Q: The target is a MerR family DNA-binding transcriptional regulator from the Bacillus cereus group, possibly a single domain of it: MDCMEGIFTIKQISKMTGLTVHTLLYYEKIGLLNEVSRDINGYRQYSESDISWINFLIRLRITGMSVTGMKLFSNL

The starting antibody Fv, with heavy (HC) and light (LC) chains each numbered sequentially: VH: EVQLVESGPGLVQPSQSLSITCTVSGFSLSKNHLHWVRQSPGKGLEWLGVINLFGIPQYNAAFISRLSITKDNSKSQVFFKMNSLQPNDTAVYYCDRDDSSDYPFDYWGQGTLVTVSA VL: DVLMTQSPLSLPVSLGDQASISCRSSQTLVYDDDDTYLEWYLQKPGQSPKLLIYKASSRAYGVPDRFSGSGSGTDFTLKISRVEAEDLGVYYCFQSFGDPRTFGGGTKLEIK

Where does it sit?

A: The HC loops cover target K15 to G18 and a helical face from I51 to I62. The LC loops meet target K11, T20 to L25 and their neighbours. All structures and outcomes here are computed, with nothing measured in a lab.

Q: What comes of swapping HC L to I at position 53 and I to V at position 56?

A: The design ranks higher and becomes the best design so far. Both CDR-H2 positions keep their partners: 53 grazes target M16, and 56 rests against target N55, I58 and R59. HC H33 loses touch with target K15. These contacts don't explain the gain.

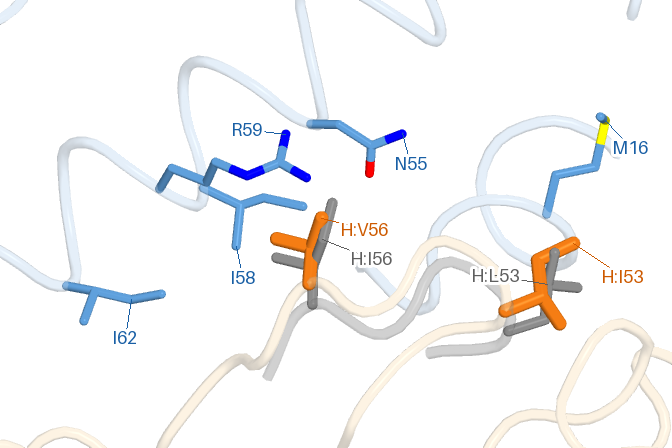
HC I53 and V56 near target M16, N55, I58, R59 and I62, with old side chains gray, new ones orange and the target blue. Only one of the repeated predictions is pictured each time, with dashes for its possible hydrogen bonds; the discussion ignores those that don't recur across predictions.

Q: And HC D to Y at position 102, with LC D to N at position 99?

A: The modelled interaction gets weaker, with no reliable placement. HC D102 had a salt bridge to target K15, and LC D99 hydrogen bonds to target T20 and T23. Both charges go, so either swap could be responsible.

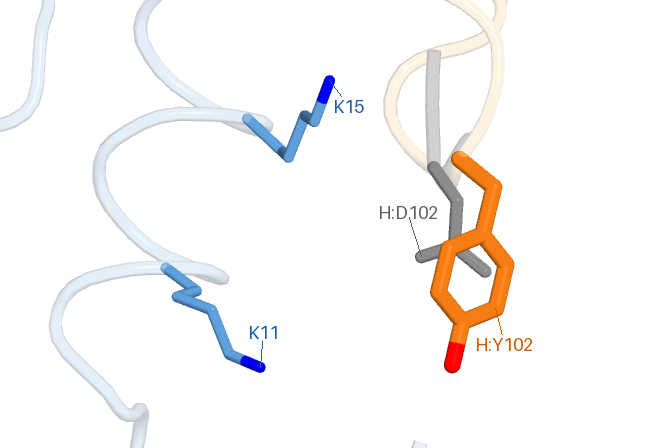
HC D to Y at position 102, with target K11 and K15.

Q: HC N to H at position 52, plus LC S to M at position 96?

A: This ranks far lower, and the pose is uncertain. HC N52 hydrogen-bonded to target N55 and the T17 backbone, while LC S96 only brushed target T20. Larger side chains may fit poorly at either spot.

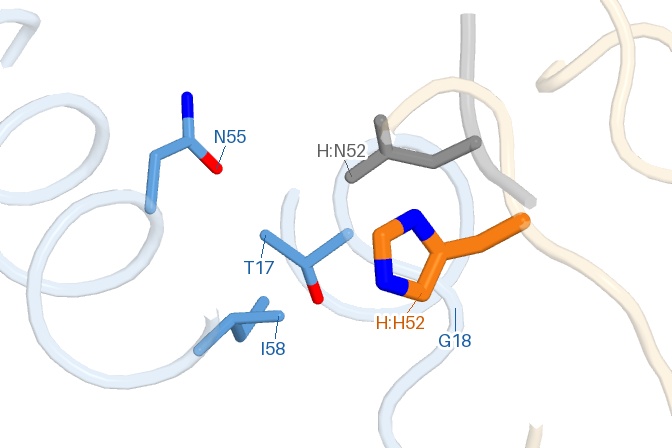
HC N to H at position 52, with target T17, G18, N55 and I58.

Q: HC P to I at position 57 and D to G at position 102?

A: It ranks lower, again without a trustworthy pose. HC P57 lay against target I62, and HC D102 paired with target K15. Removing proline and adding glycine could each loosen a loop.

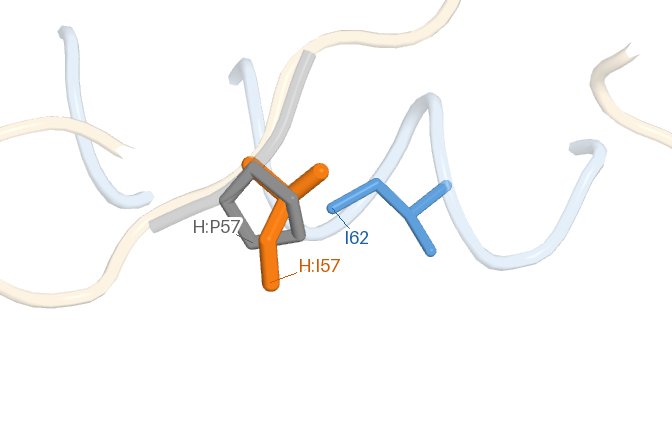
HC P to I at position 57, with target I62.

Q: In CDR-L3, LC F to I at position 97 and G to L at position 98?

A: The modelled interaction gets much weaker, and the placement is doubtful. LC F97 covered target V21 and H22, its backbone hydrogen-bonding to target T20 and H22. LC G98 skimmed the same stretch. Losing the ring or crowding the glycine's spot might disturb that fit.

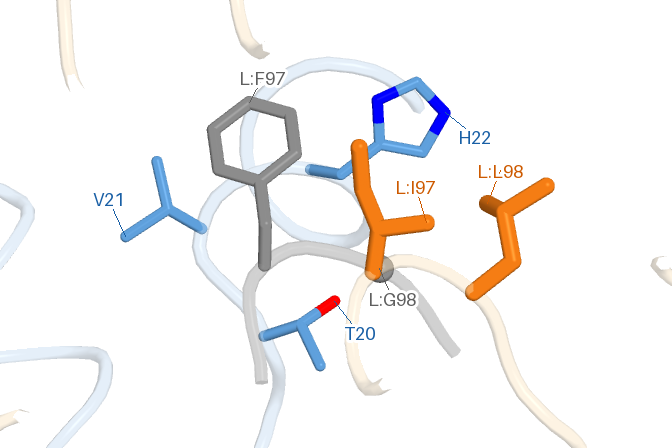
LC I97 and L98, with target T20, V21 and H22.

Q: What about HC S to L at position 100, in CDR-H3?

A: That ranks far higher, and the swap is kept. Leucine gives up serine's hydrogen bond to the target K15 backbone but still leans on that residue, plausibly suiting the lysine's greasy stem. HC H33 also trades contact with target G18 for a hydrogen bond to the target M16 backbone.

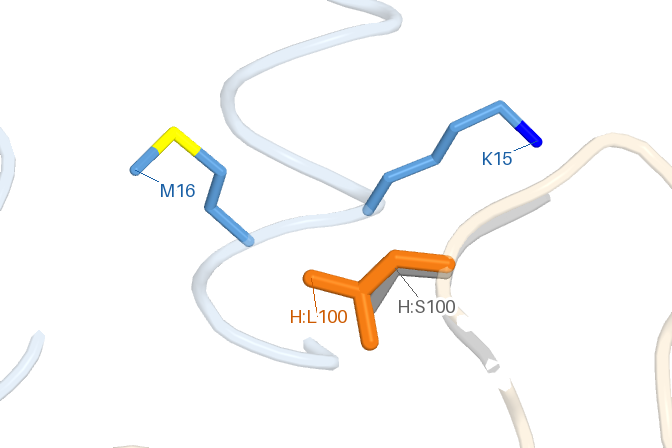
HC S to L at position 100, with target K15 and M16.

Q: LC K to Y at position 55 and F to T at position 97?

A: The round ranks lower. LC Y55 replaces a like-charge encounter with target K11 by a hydrogen bond. LC T97 keeps the backbone bonds but no longer covers target V21 and H22, a possible cause. Other contacts shift too, including loss of the bridge from HC D102 to target K15.

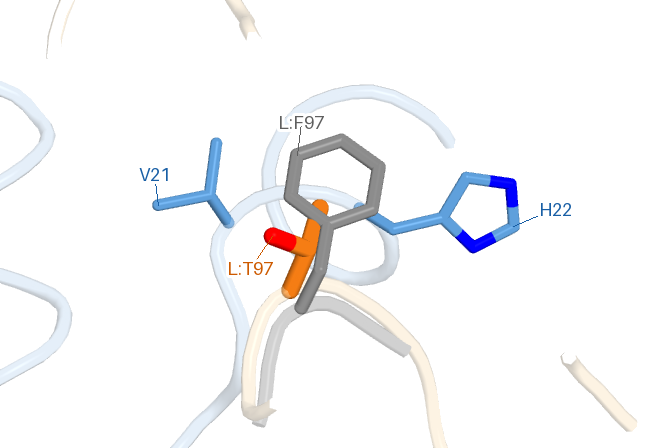
LC F to T at position 97, with target V21 and H22.

Q: HC L to Q at position 100, together with LC D to Y at position 99?

A: The modelled interaction weakens sharply. HC Q100 stays against target K15 and adds a bond to the target M16 backbone, but is less hydrophobic. LC Y99 abandons target T20 and T23 for G18, and HC H33 and Q58 each lose a hydrogen bond. Either swap may be to blame.

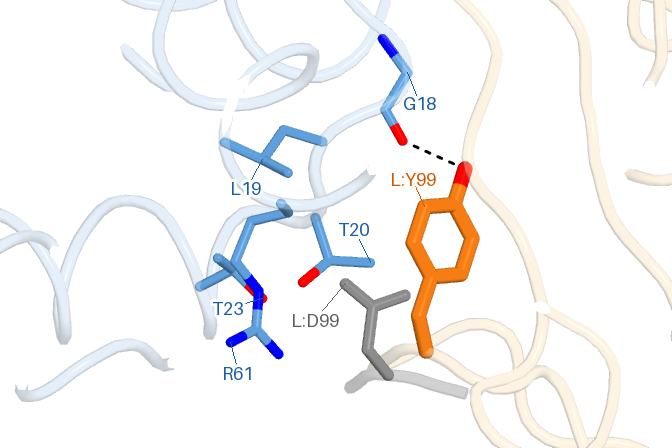
LC D to Y at position 99, with target G18, L19, T20, T23 and R61.

Q: HC V back to I at position 56, with LC F to Y at position 97?

A: The ranking holds about level, so neither is kept. HC I56 meets the same target residues as valine. LC Y97 still covers target V21 and H22, though the backbone bond to T20 drops out.

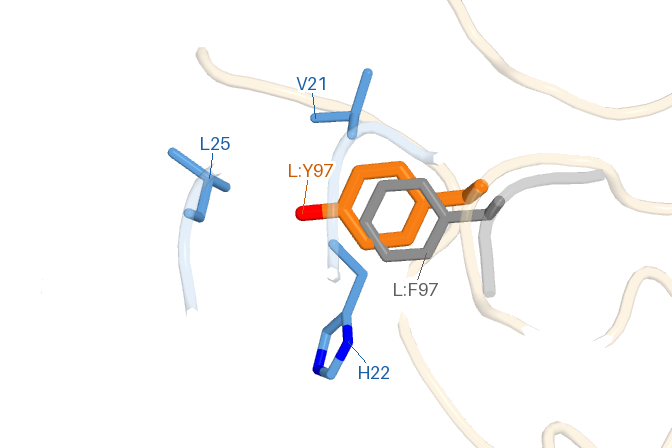
LC F to Y at position 97, with target V21, H22 and L25.

Q: HC H to N at position 33 and Q to L at position 58?

A: This ranks higher, and both carry forward. HC N33, in CDR-H1, keeps the bond to the target K15 backbone but leaves M16. HC L58 sheds a bond to the target T17 backbone and lies across target G18, L19 and I58, a nonpolar patch that probably suits leucine. HC D98 takes over the salt bridge to target K15 from HC D102. Neither swap can be credited alone.

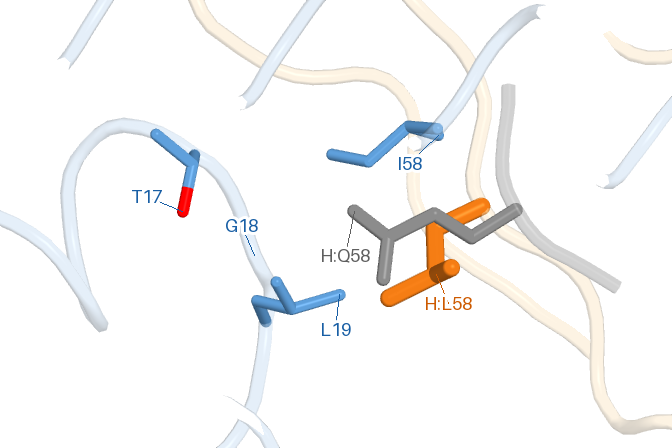
HC Q to L at position 58, with target T17, G18, L19 and I58.

Q: LC F to Y at position 97 and R to Y at position 101?

A: The modelled interaction is essentially unchanged. Both tyrosines reproduce the old contacts, LC Y101 bonding to the target G18 backbone and touching T20. Arginine's charge seems dispensable there.

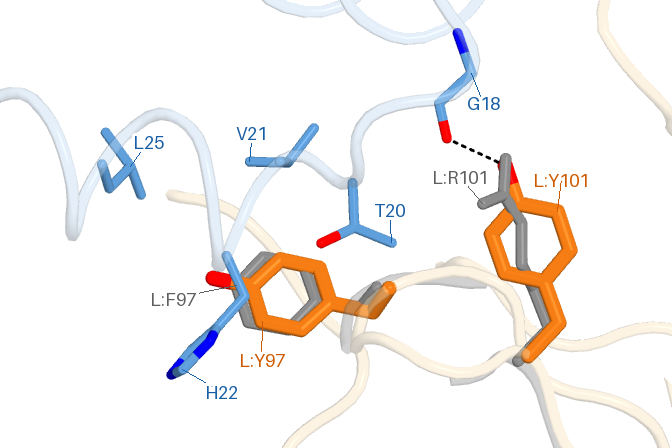
LC Y97 and Y101, with target G18, T20, V21, H22 and L25.

Q: HC Y to G at position 59, and LC D to E at position 33?

A: It ranks much the same. HC Y59 touched target I62 and LC D33 grazed target Y43. Neither replacement holds a contact, suggesting both are peripheral.

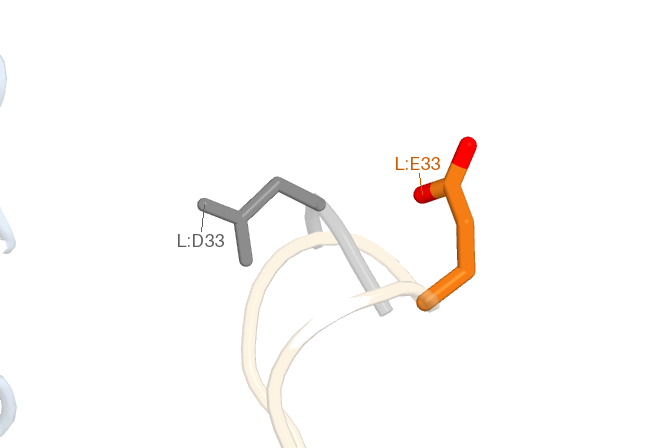
LC D to E at position 33, with the old binder laid onto the new pose and no target residue close enough to draw.

Q: HC N to S at position 33?

A: The ranking scarcely moves. Serine loses the bond to the target K15 backbone, while HC D98 settles against that lysine, perhaps compensating.

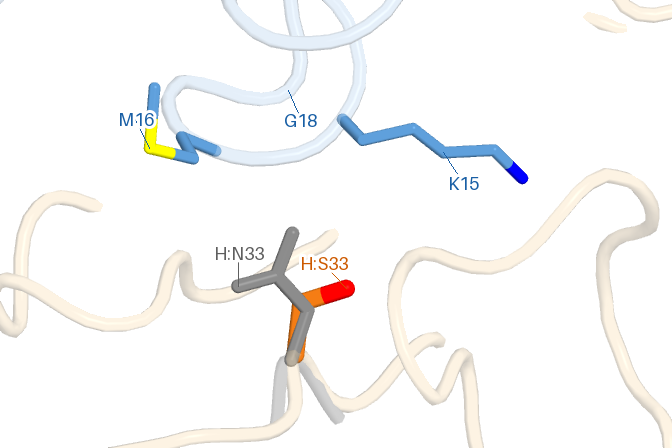
HC N to S at position 33, with target K15, M16 and G18.

Q: HC G to S at position 55 and D to V at position 102?

A: No real change in rank. HC S55 loses a faint contact with target R59. HC D102, by now paired with target K11, gives up that bridge, but LC K55 also stops crowding the same lysine, so the effects may cancel.

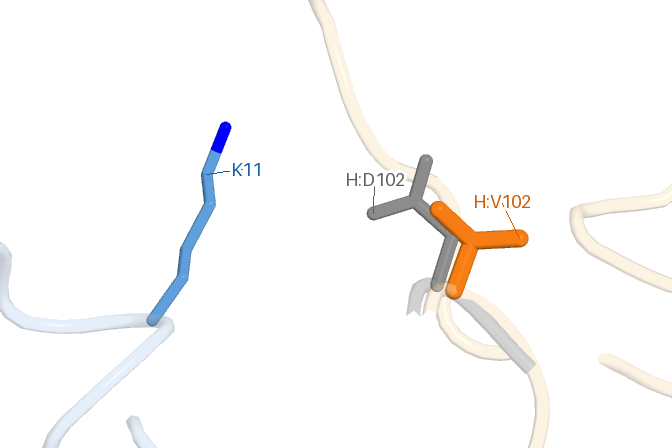
HC D to V at position 102, with target K11.

Q: LC F to Y at position 97 by itself?

A: The modelled interaction stays about as strong. Every contact with target T20, V21 and H22 survives, so either ring appears to serve.

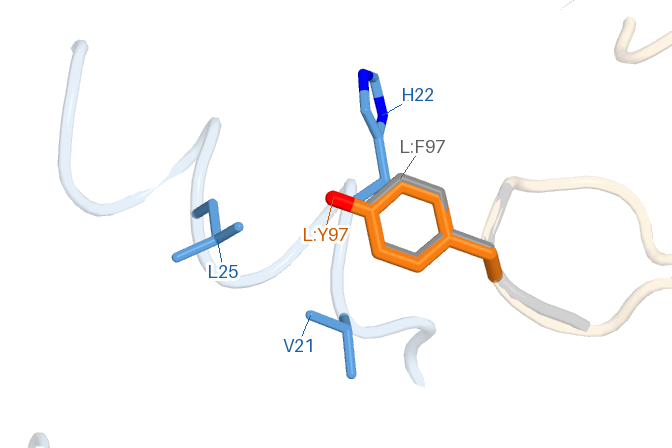
LC F to Y at position 97, beside target V21, H22 and L25.

Q: LC A to L at position 60?

A: The rank is steady. Neither side chain at this CDR-L2 position makes lasting contact with the target.

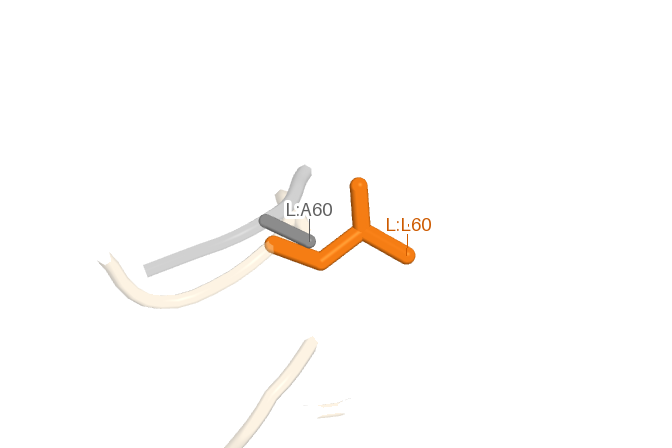
LC A to L at position 60, with no target residue near enough to draw.

Q: HC Y to R at position 59?

A: That ranks lower. Arginine still touches target I62, but HC L58 loses target G18. Since glycine was tolerated, the trouble is more likely arginine's charge or reach than the missing ring.

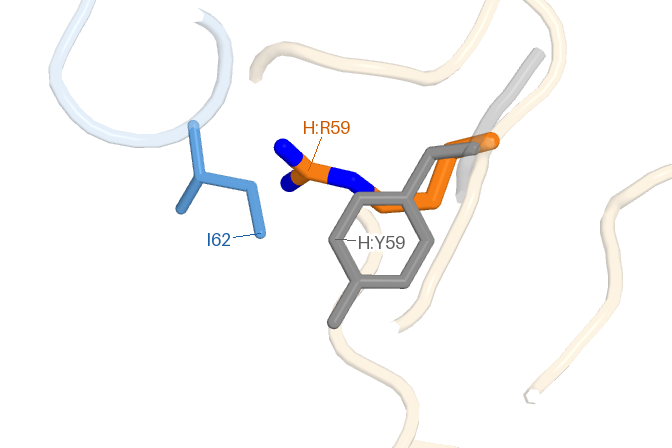
HC Y to R at position 59, with target I62.

Q: Which design is best overall?

A: The one from round ten, carrying HC N33, I53, V56, L58 and L100 with the LC unchanged. It ranks far above the start, and its predicted interface is confident: VH: EVQLVESGPGLVQPSQSLSITCTVSGFSLSKNNLHWVRQSPGKGLEWLGVINIFGVPLYNAAFISRLSITKDNSKSQVFFKMNSLQPNDTAVYYCDRDDLSDYPFDYWGQGTLVTVSA VL: DVLMTQSPLSLPVSLGDQASISCRSSQTLVYDDDDTYLEWYLQKPGQSPKLLIYKASSRAYGVPDRFSGSGSGTDFTLKISRVEAEDLGVYYCFQSFGDPRTFGGGTKLEIK

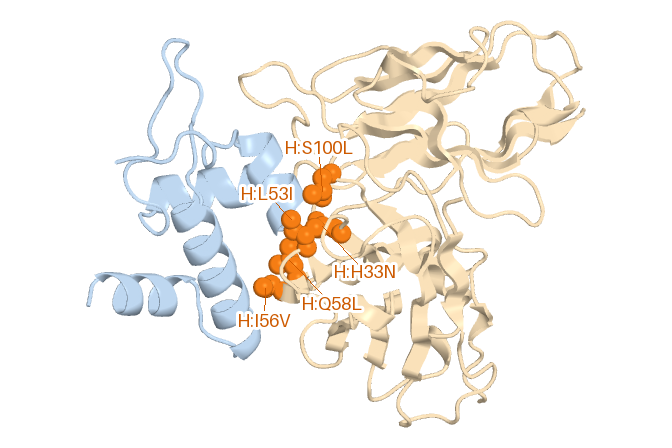
The final complex, target pale blue and binder pale orange, with side chains that differ from the start as orange spheres.

Q: What does this target want from a binder?

A: The predictions favor nonpolar side chains among anchored hydrogen bonds. The clearest case is leucine at HC 100, against target K15 and M16. Hydrophobic residues at HC 53, 54 and 56 to 58 cover target M16, L19, I51, I58 and I62. An aromatic ring, F or Y, suits LC 97 over target V21 and H22. HC N52 and LC D99 look worth keeping, though they were only changed in pairs, and the acids HC D98 and LC D35 meet target K15 and K11.

The predictions argue against arginine at HC 59 and, less certainly, glutamine at HC 100, a nonaromatic LC 97, or added bulk at HC 52, LC 96 and LC 98.